The target is an M48 family metallopeptidase from Bacteroidota, and its sequence is: MSREVNNQCHGKKDGERVIRKWFREKAKHHFENILETTFPKFKKYSVPFPELSIRQMPTRWGSCTPKGKVILNLELVKAPKGCIEYVIIHELCHLIEHNHTKAFYDLQETIFPEWKKWKERLEYQLV
The binder is a nanobody, and the parent sequence at the outset is: EVQLQASGGGLVQAGGSLRLSCAASGSDSDISVMAWYRQSPGKERELVAKSIFRSTSYADSVKGRFTISNDAAKNTVDLQMNSLKPEDTAVYYCNAEDLGPPIRPSDPYSVWGQGTQVTVSS

The predicted pose of the binder on its target:
């Protein structure tokens, strides 16, 4: 009886952990696929292929660390591909133009001319 | 949640040096902008040094004397303060910002560390 109760408790917690792990793995695979198709647009700038990490972030869709790691919000996986591309491209641009200057936005527009459409869609459709 | 821990303050004689350190914690530090501010009694908080990725900038009053840098061994953003003057006496705060796309367009991410006291005696 106690072993069955313990197995039910552990099985439920383990099942939830397995589902969460599976979801994170599927999200990471999806993001990695998009990163791989997006990164060639940056080839001429000689930036290294970034390390990719996933977090649940309360205020951000994405982030770029000073070491050049790209971090994507887990919730971004729910967004249309163009929104995900926008966030990835935005963070990759920070490897070249570190501040939100005219040069940053000129770069972003060069790489992804439709960036404003997808930024606006992300702001109004997923929030 | 990101938390900032500033350390390295203390009492030092004029002409001396101190090194402040700011460590970010909260599993994975997702910070693209790090800055040091200071506040003297009766004055407004002022920017001392800012690091955006690998670009740096400094207040005129500290240029040439202070250096902001990343310390990869400690995983910190440091402020090396040389040739200290009594007017550098202040509480020093580290600050972090994230330039990534915000979930709410009006709520940029910014977090402050607890201050560390620097006192420069004559």
């Amino acid at each position: 009886m106690s072993r069955e109760v313990n197995n039910q408790c552990h099985g439920k917690k383990d099942g939830e952990r397995v589902i969460r792990k599976w979801f994170r793995e599927k999200a990471k695979h999806h993001f990695e696929n998009i990163l791989e198709t997006t990164f060639p647009k940056f080839k001429k700038y000689s930036v290294p292929f970034p390390e990719l990490s996933i977090r649940q972030m309360p205020t951000r869709w994405g982030s770029c660390t000073p070491k050049g790691k790209v971090i994507l919000n887990l919730e971004l996986v729910k967004a249309p591909k163009g929104c995900i591309e926008y966030v990835i491209i935005h963070e990759l641009c920070h490897l070249i133009e570190h501040n939100h200057t005219k040069a940053f936005y000129d770069l972003q527009e060069t790489i992804f001319p439709e960036w404003k459409k997808w930024k606006e869609r992300l702001e109004y459709q997923l929030v | 949640e990101v938390q900032l821990q500033a350390s390295g303050g203390g009492l030092v004689q004029a002409g001396g040096s101190l090194r402040l350190s700011c460590a970010a914690s909260g599993s994975d530090s997702d910070i693209s902008v790090m800055a040091w501010y200071r506040q003297s009694p009766g004055k407004e908080r002022e920017l001392v040094a800012k690091s955006i990725f690998r670009s740096t900038s400094y207040a005129d009053s500290v240029k040439g004397r202070f250096t902001i840098s990343n310390d990869a061994a400690k995983n910190t953003v440091d402020l090396q303060m040389n040739s200290l003057k009594p007017e550098d006496t202040a509480v020093y705060y580290c600050n972090a910002e994230d330039l990534g796309p915000p979930i709410r367009p009006s709520d940029p991410y910014s977090v402050w560390g607890q201050g560390t006291q620097v006192t420069v005696s004559s």
Every structure and every binding effect described here is computed, and none has been measured.

The first variant carries two replacements in the nanobody's CDR3, P102F and P108W (both chains are numbered sequentially). Together they are predicted to be deleterious, so the parent sequence stands. Both put a large aromatic ring where a compact proline was. Neither the parent nor the variant is placed on the target with any certainty, so the models show no contact that could explain the loss.

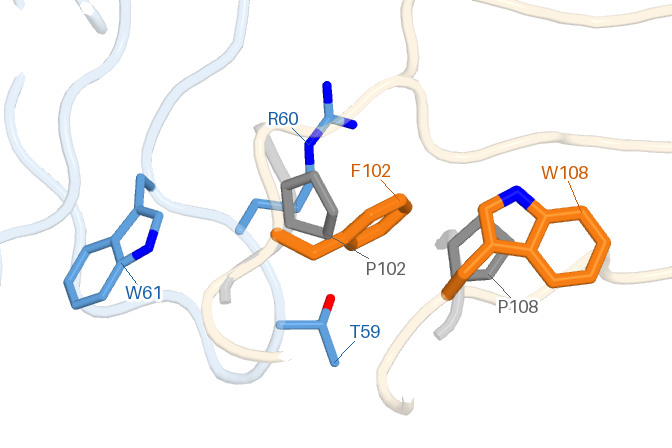
P102F and P108W in CDR3, with the old side chains in gray, the new ones in orange and target residues T59, R60 and W61 in blue. Each close-up shows one of several predicted models, with close polar atoms joined by dashes; the text follows the consensus of the predictions, so the two can differ.

Next come three neighboring CDR3 replacements, P101G, P102L and I103T. The combination is predicted to be deleterious and is not kept. It removes the side chain at 101, puts a flexible nonpolar one at 102 and makes 103 smaller and more polar. With no dependable placement before or after, the result cannot be assigned to any one of the three.

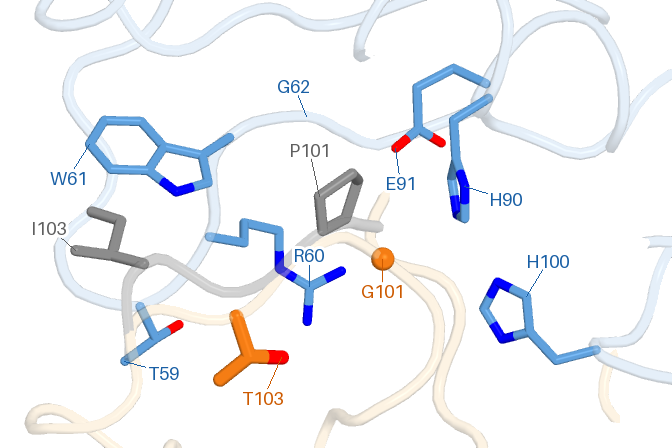
P101G and I103T in CDR3, shown with target residues T59, R60, W61, G62, H90, E91 and H100.

The following variant pairs D30T in CDR1 with L99Q in CDR3. Its predicted effect is neutral, and the parent sequence is retained. One replacement removes a negative charge and the other exchanges a nonpolar side chain for a polar one. The binding pose is still unsettled, so the result does not show whether either residue matters: both could be tolerated, or two opposing effects could cancel.

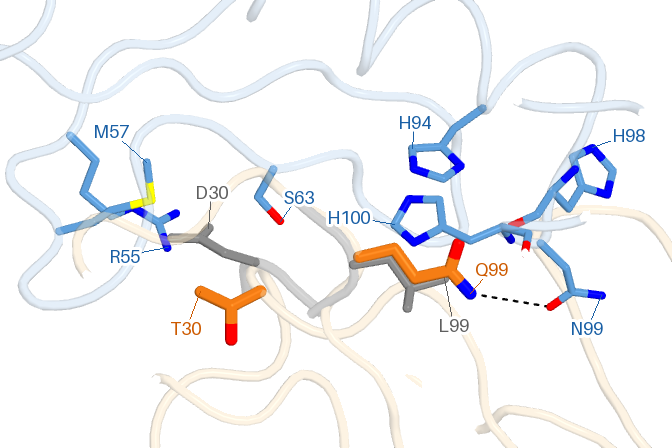
L99Q and D30T, shown with target residues R55, M57, S63, H94, H98, N99 and H100.

P101V is a single replacement in the middle of CDR3. It is predicted to be beneficial and becomes part of the parent sequence. The complex now has a usable model, in which V101 lies against the target's W61, Y86, V87 and H90, while its backbone hydrogen-bonds to the backbone of W61 and to E91. A small nonpolar side chain plausibly suits the nonpolar surfaces of W61 and V87. Proline is nonpolar too, however, and its earlier contacts are unknown, so this can be only part of the reason.

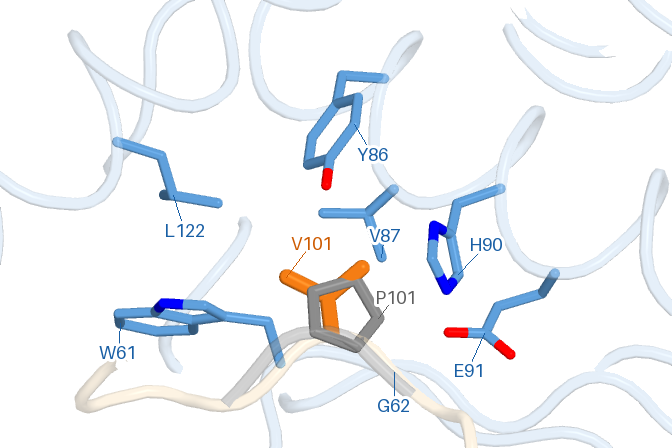
P101V in CDR3, shown with target residues W61, G62, Y86, V87, H90, E91 and L122.

In CDR1, S32G strips a small polar side chain down to hydrogen. The replacement is predicted to be neutral and is not carried forward. S32 had only a marginal contact with the target's C64 and P66, and G32 has no lasting one, so there was probably little to lose. The model also drops the contacts between the binder's L99 and the target's H100, apparently at no net cost.

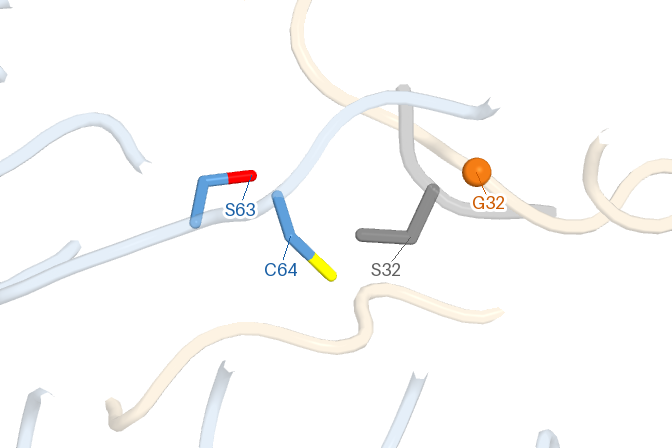
S32G in CDR1, shown with target residues S63 and C64.

Another variant joins F53L in CDR2 to P102A in CDR3. The pair is predicted to be deleterious, and the parent sequence remains as it was. In the parent, the F53 ring rests on the target's C64, T65, P66, H94 and H98, whereas P102 only grazes T59, R60 and W61. The variant has no reliable pose. Losing the broad aromatic contact at 53 may be the larger harm, but the two replacements were not separated here.

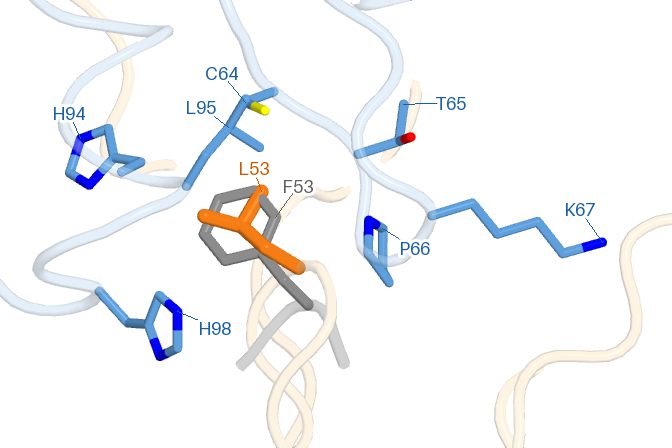
F53L in CDR2, shown with target residues C64, T65, P66, K67, H94, L95 and H98.

I52A in CDR2 and V101D in CDR3 are tested together. They are predicted to be strongly deleterious and are discarded. I52 had leaned on the target's H98, and alanine offers much less surface for that. V101 had sat among W61, Y86, V87 and H90, where a negative charge would probably be poorly accommodated beside nonpolar groups and close to the acidic E91. The variant's own pose is uncertain, and the shares of the two replacements are unknown.

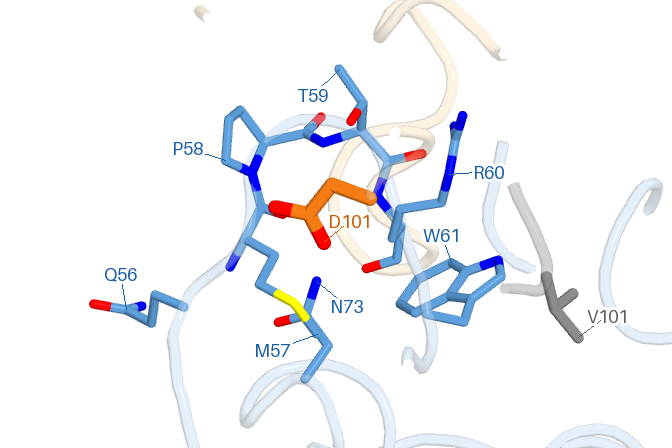
V101D laid onto the earlier design's pose, shown with target residues Q56, M57, P58, T59, R60, W61 and N73.

V33I in CDR1 is combined with P102R in CDR3. The pair is predicted to be strongly beneficial, and both replacements enter the parent sequence. I33 gains only a glancing contact with the target's N99, while R102 now lies along R60. Two positive charges should not attract, so that contact does not explain the gain. Other changes may help: the binder's D30 forms a salt bridge with K69, L99 reaches N99, and the R104 side chain hydrogen-bonds to the backbone of P58. A contact between P105 and E123 is lost. Neither replacement can be credited alone.

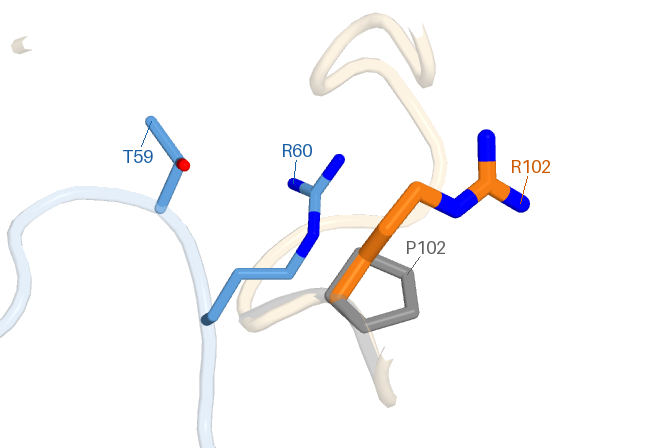
P102R in CDR3, shown with target residues T59 and R60.

F53L returns, this time alone and in the improved parent sequence. It is predicted to be strongly deleterious, and F53 is kept. The phenylalanine had covered T65, P66, H94 and H98 of the target; leucine touches P66, L95 and H98 instead. The model also loses the D30 salt bridge to K69 and the R104 hydrogen bond to P58. Leucine is nonpolar but lacks an aromatic ring, which may leave the two histidines less well covered in this sequence.

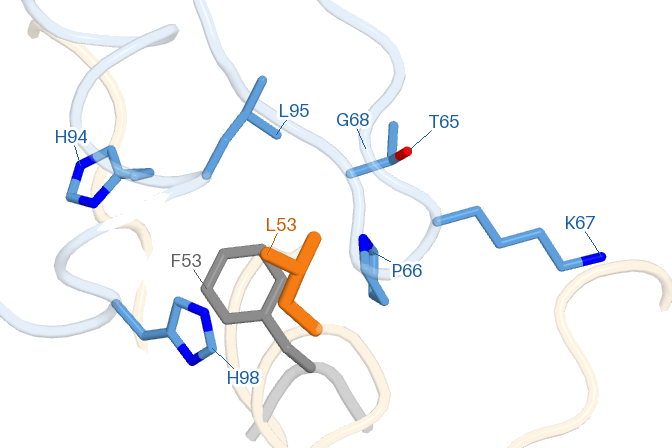
F53L in CDR2, shown with target residues T65, P66, K67, G68, H94, L95 and H98.

In CDR3, G100W and I103E are introduced together. The variant is predicted to be strongly deleterious and goes no further. G100 sits close to R60, G62, S63, H90, E91 and H94 with only light contact, so a bulky indole probably has little room there. I103 had rested on T59, R60 and W61 and paired its backbone with that of T59; glutamate replaces its nonpolar surface with a charge. With no trustworthy pose for the variant, the damage cannot be divided between them.

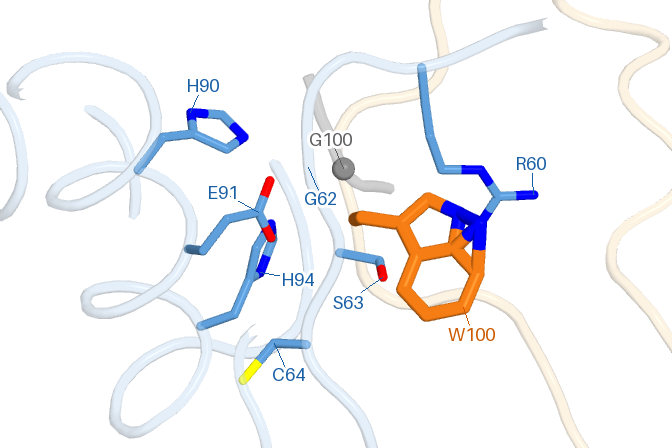
G100W in CDR3, shown with target residues R60, G62, S63, C64, H90, E91 and H94.

V101R and Y109L, both in CDR3, make up another double variant. It is predicted to be strongly deleterious, leaving the parent sequence unchanged. V101 fills a place beside W61, Y86, V87 and H90, and arginine is much longer as well as charged, so it probably fits badly. Y109 had stacked its side chain against H100, a contact that leucine could not make with an aromatic ring. The variant's placement is unclear, and either replacement could contribute.

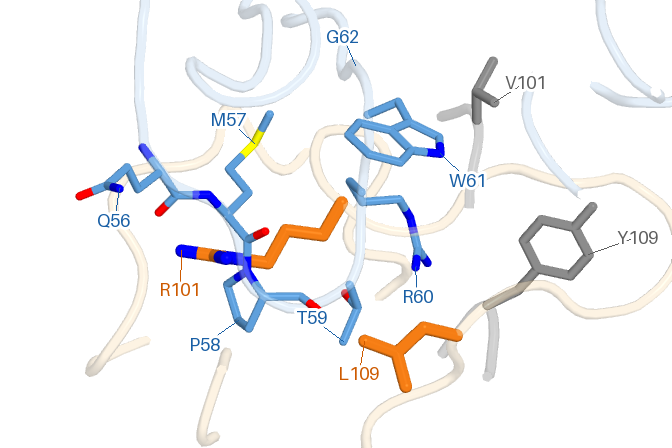
V101R and Y109L laid onto the earlier design's pose, shown with target residues Q56, M57, P58, T59, R60, W61 and G62.

The next pair is I31L in CDR1 and G100P in CDR3. Its predicted effect is strongly deleterious, and neither replacement is kept. I31 makes slight contact with the target's P66, and leucine differs from it mainly in shape. Proline at 100 is bulkier and more rigid than glycine in a crowded spot beside R60, G62, S63, H90, E91 and H94, which may disturb the loop. No confident placement survives to test this.

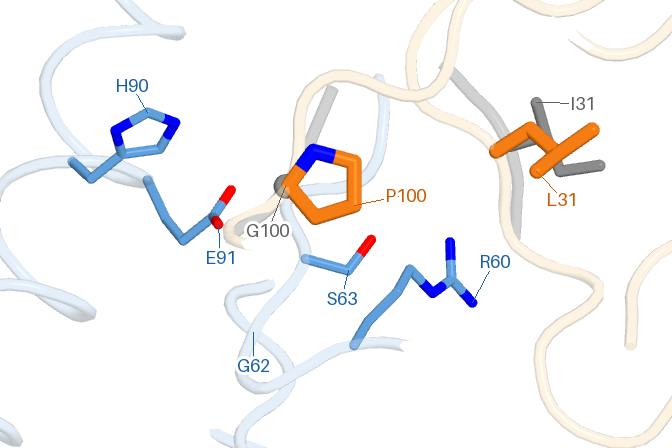
G100P and I31L, shown with target residues R60, G62, S63, H90 and E91.

I31V tests CDR1 position 31 by itself, shortening the side chain by one carbon. Even this small replacement is predicted to be strongly deleterious, so isoleucine stays. V31 keeps the same slight contact with P66, so the direct contact does not account for the result. Elsewhere, the model loses the D98 backbone hydrogen bond to R60, the L99 contact with N99 and the R102 contact with R60, while P105 regains E123. How position 31 would cause these shifts is not clear.

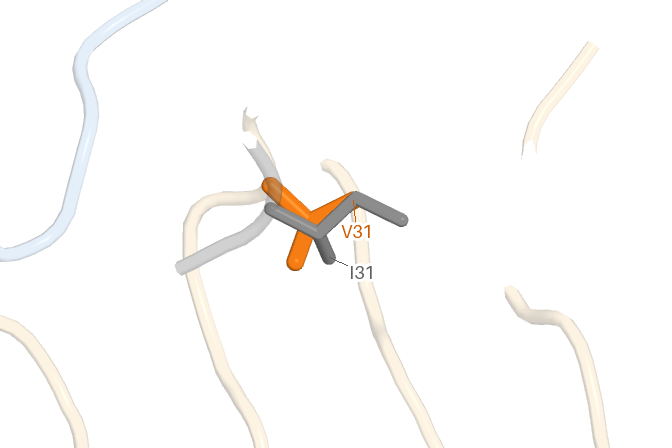
I31V in CDR1, where no target residue is close enough to be drawn.

L99Y places a larger, aromatic side chain with a hydroxyl group in CDR3. It is predicted to be neutral, and the parent sequence keeps leucine. The backbone hydrogen bonds to the target's H90, H94 and H100 persist, as do the side-chain contacts with N99 and H100, although the one with H94 disappears. The backbone contacts probably make this position tolerant of the exchange.

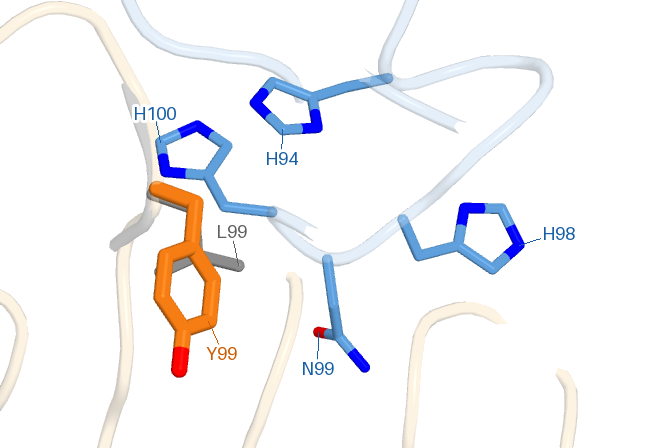
L99Y in CDR3, shown with target residues H94, H98, N99 and H100.

R102Q isolates position 102, trading a long, charged side chain for a shorter, neutral one. The replacement is predicted to be deleterious, and arginine remains. R102 lies along R60, whereas Q102 only brushes T59, R60 and W61. The shorter reach may explain part of the loss. The contacts of L99 with N99 and of R104 with P58 also vanish.

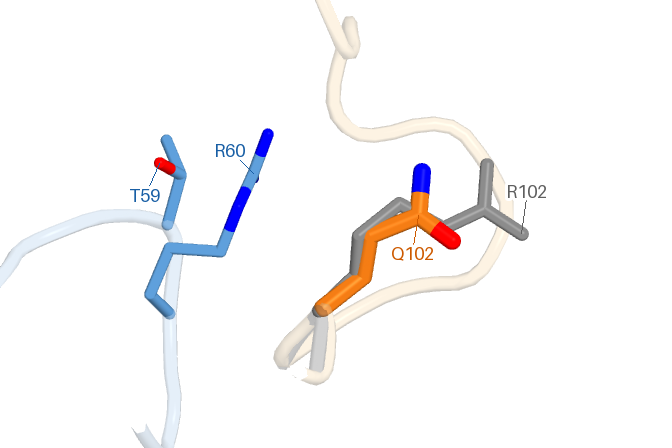
R102Q in CDR3, shown with target residues T59 and R60.

D98S removes a negative charge from the start of the CDR3 contact region. Perhaps unexpectedly, it is predicted to be neutral; the parent sequence keeps D98. The aspartate forms a salt bridge with R60 and a hydrogen bond to S63, and both disappear with serine. The backbone hydrogen bond from 98 to R60 remains, and G100 adds another, which may compensate. The salt bridge from D30 to K69 and the R104 hydrogen bond to P58 are lost as well.

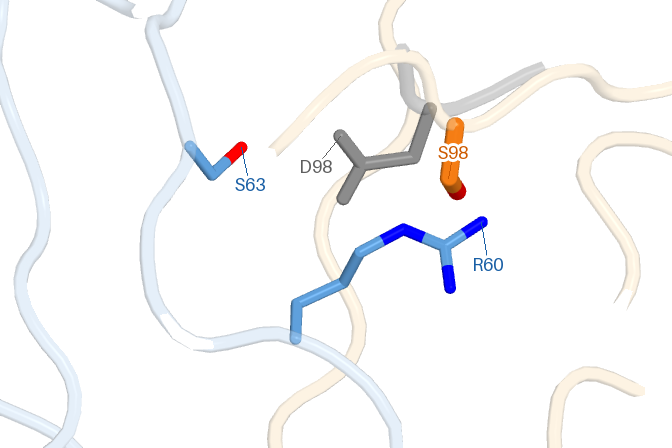
D98S in CDR3, shown with target residues R60 and S63.

A triple variant combines S32R in CDR1 with F53L and S57E in CDR2. It is predicted to be strongly beneficial, and all three replacements join the parent sequence. L53 now pairs its backbone with that of P66 and rests on K67 and H98, giving up T65 and H94. I31 gains T65, while D30 loses both T65 and its salt bridge with K69. R32 comes near the like-charged R60, and E57 touches nothing on the target, so the contacts leave much of the gain unexplained. Since F53L alone was unfavorable, its effect appears to depend on its companions.

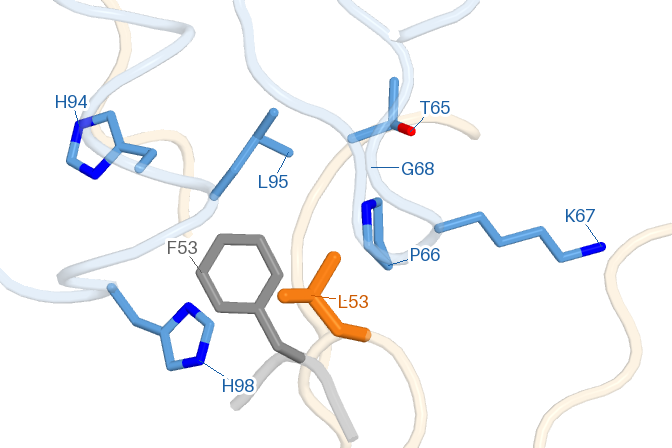
F53L in CDR2, shown with target residues T65, P66, K67, G68, H94, L95 and H98.

This last variant is the best design overall, predicted to be far better than the starting one, and its sequence is: EVQLQASGGGLVQAGGSLRLSCAASGSDSDIRIMAWYRQSPGKERELVAKSILRSTEYADSVKGRFTISNDAAKNTVDLQMNSLKPEDTAVYYCNAEDLGVRIRPSDPYSVWGQGTQVTVSS

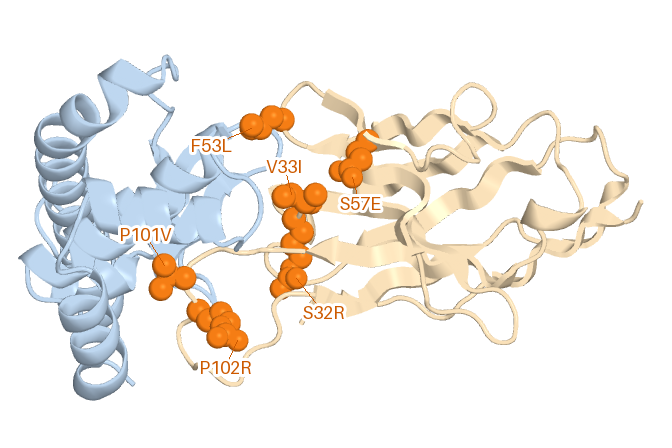
The whole final complex, with the target in pale blue, the binder in pale orange and the side chains that differ from the start as orange spheres.

The predictions favor a binder that builds its interface around CDR3 and supports it with CDR1 and CDR2. At 101, they favor a small nonpolar side chain facing W61, Y86, V87 and H90; aspartate and arginine appear only in strongly unfavorable pairs. I103 adds nonpolar contact with T59, R60 and W61, and polar or charged substitutes occur only in losing combinations. Glycine seems best kept at 100, where both bulkier residues came with a second replacement. At 102, arginine is favored over glutamine, although its neighbor R60 carries the same charge.

Isoleucine at 31 deserves particular care, since even valine is predicted to be costly. Position 53 needs a nonpolar side chain over P66 and H98, but the choice between phenylalanine and leucine depends on the rest of the sequence. I52 against H98 and Y109 against H100 look useful, though neither was tested alone. In the final model, D28 and D30 form salt bridges with R55, and D98 forms one with R60, so acidic groups suit this basic patch; yet the neutral D98S result warns against assuming that each such bridge is essential. Position 99 accepts leucine or tyrosine. What the predictions advise against is charge at 101, bulk at 100 and judging a replacement at 53 apart from its surroundings.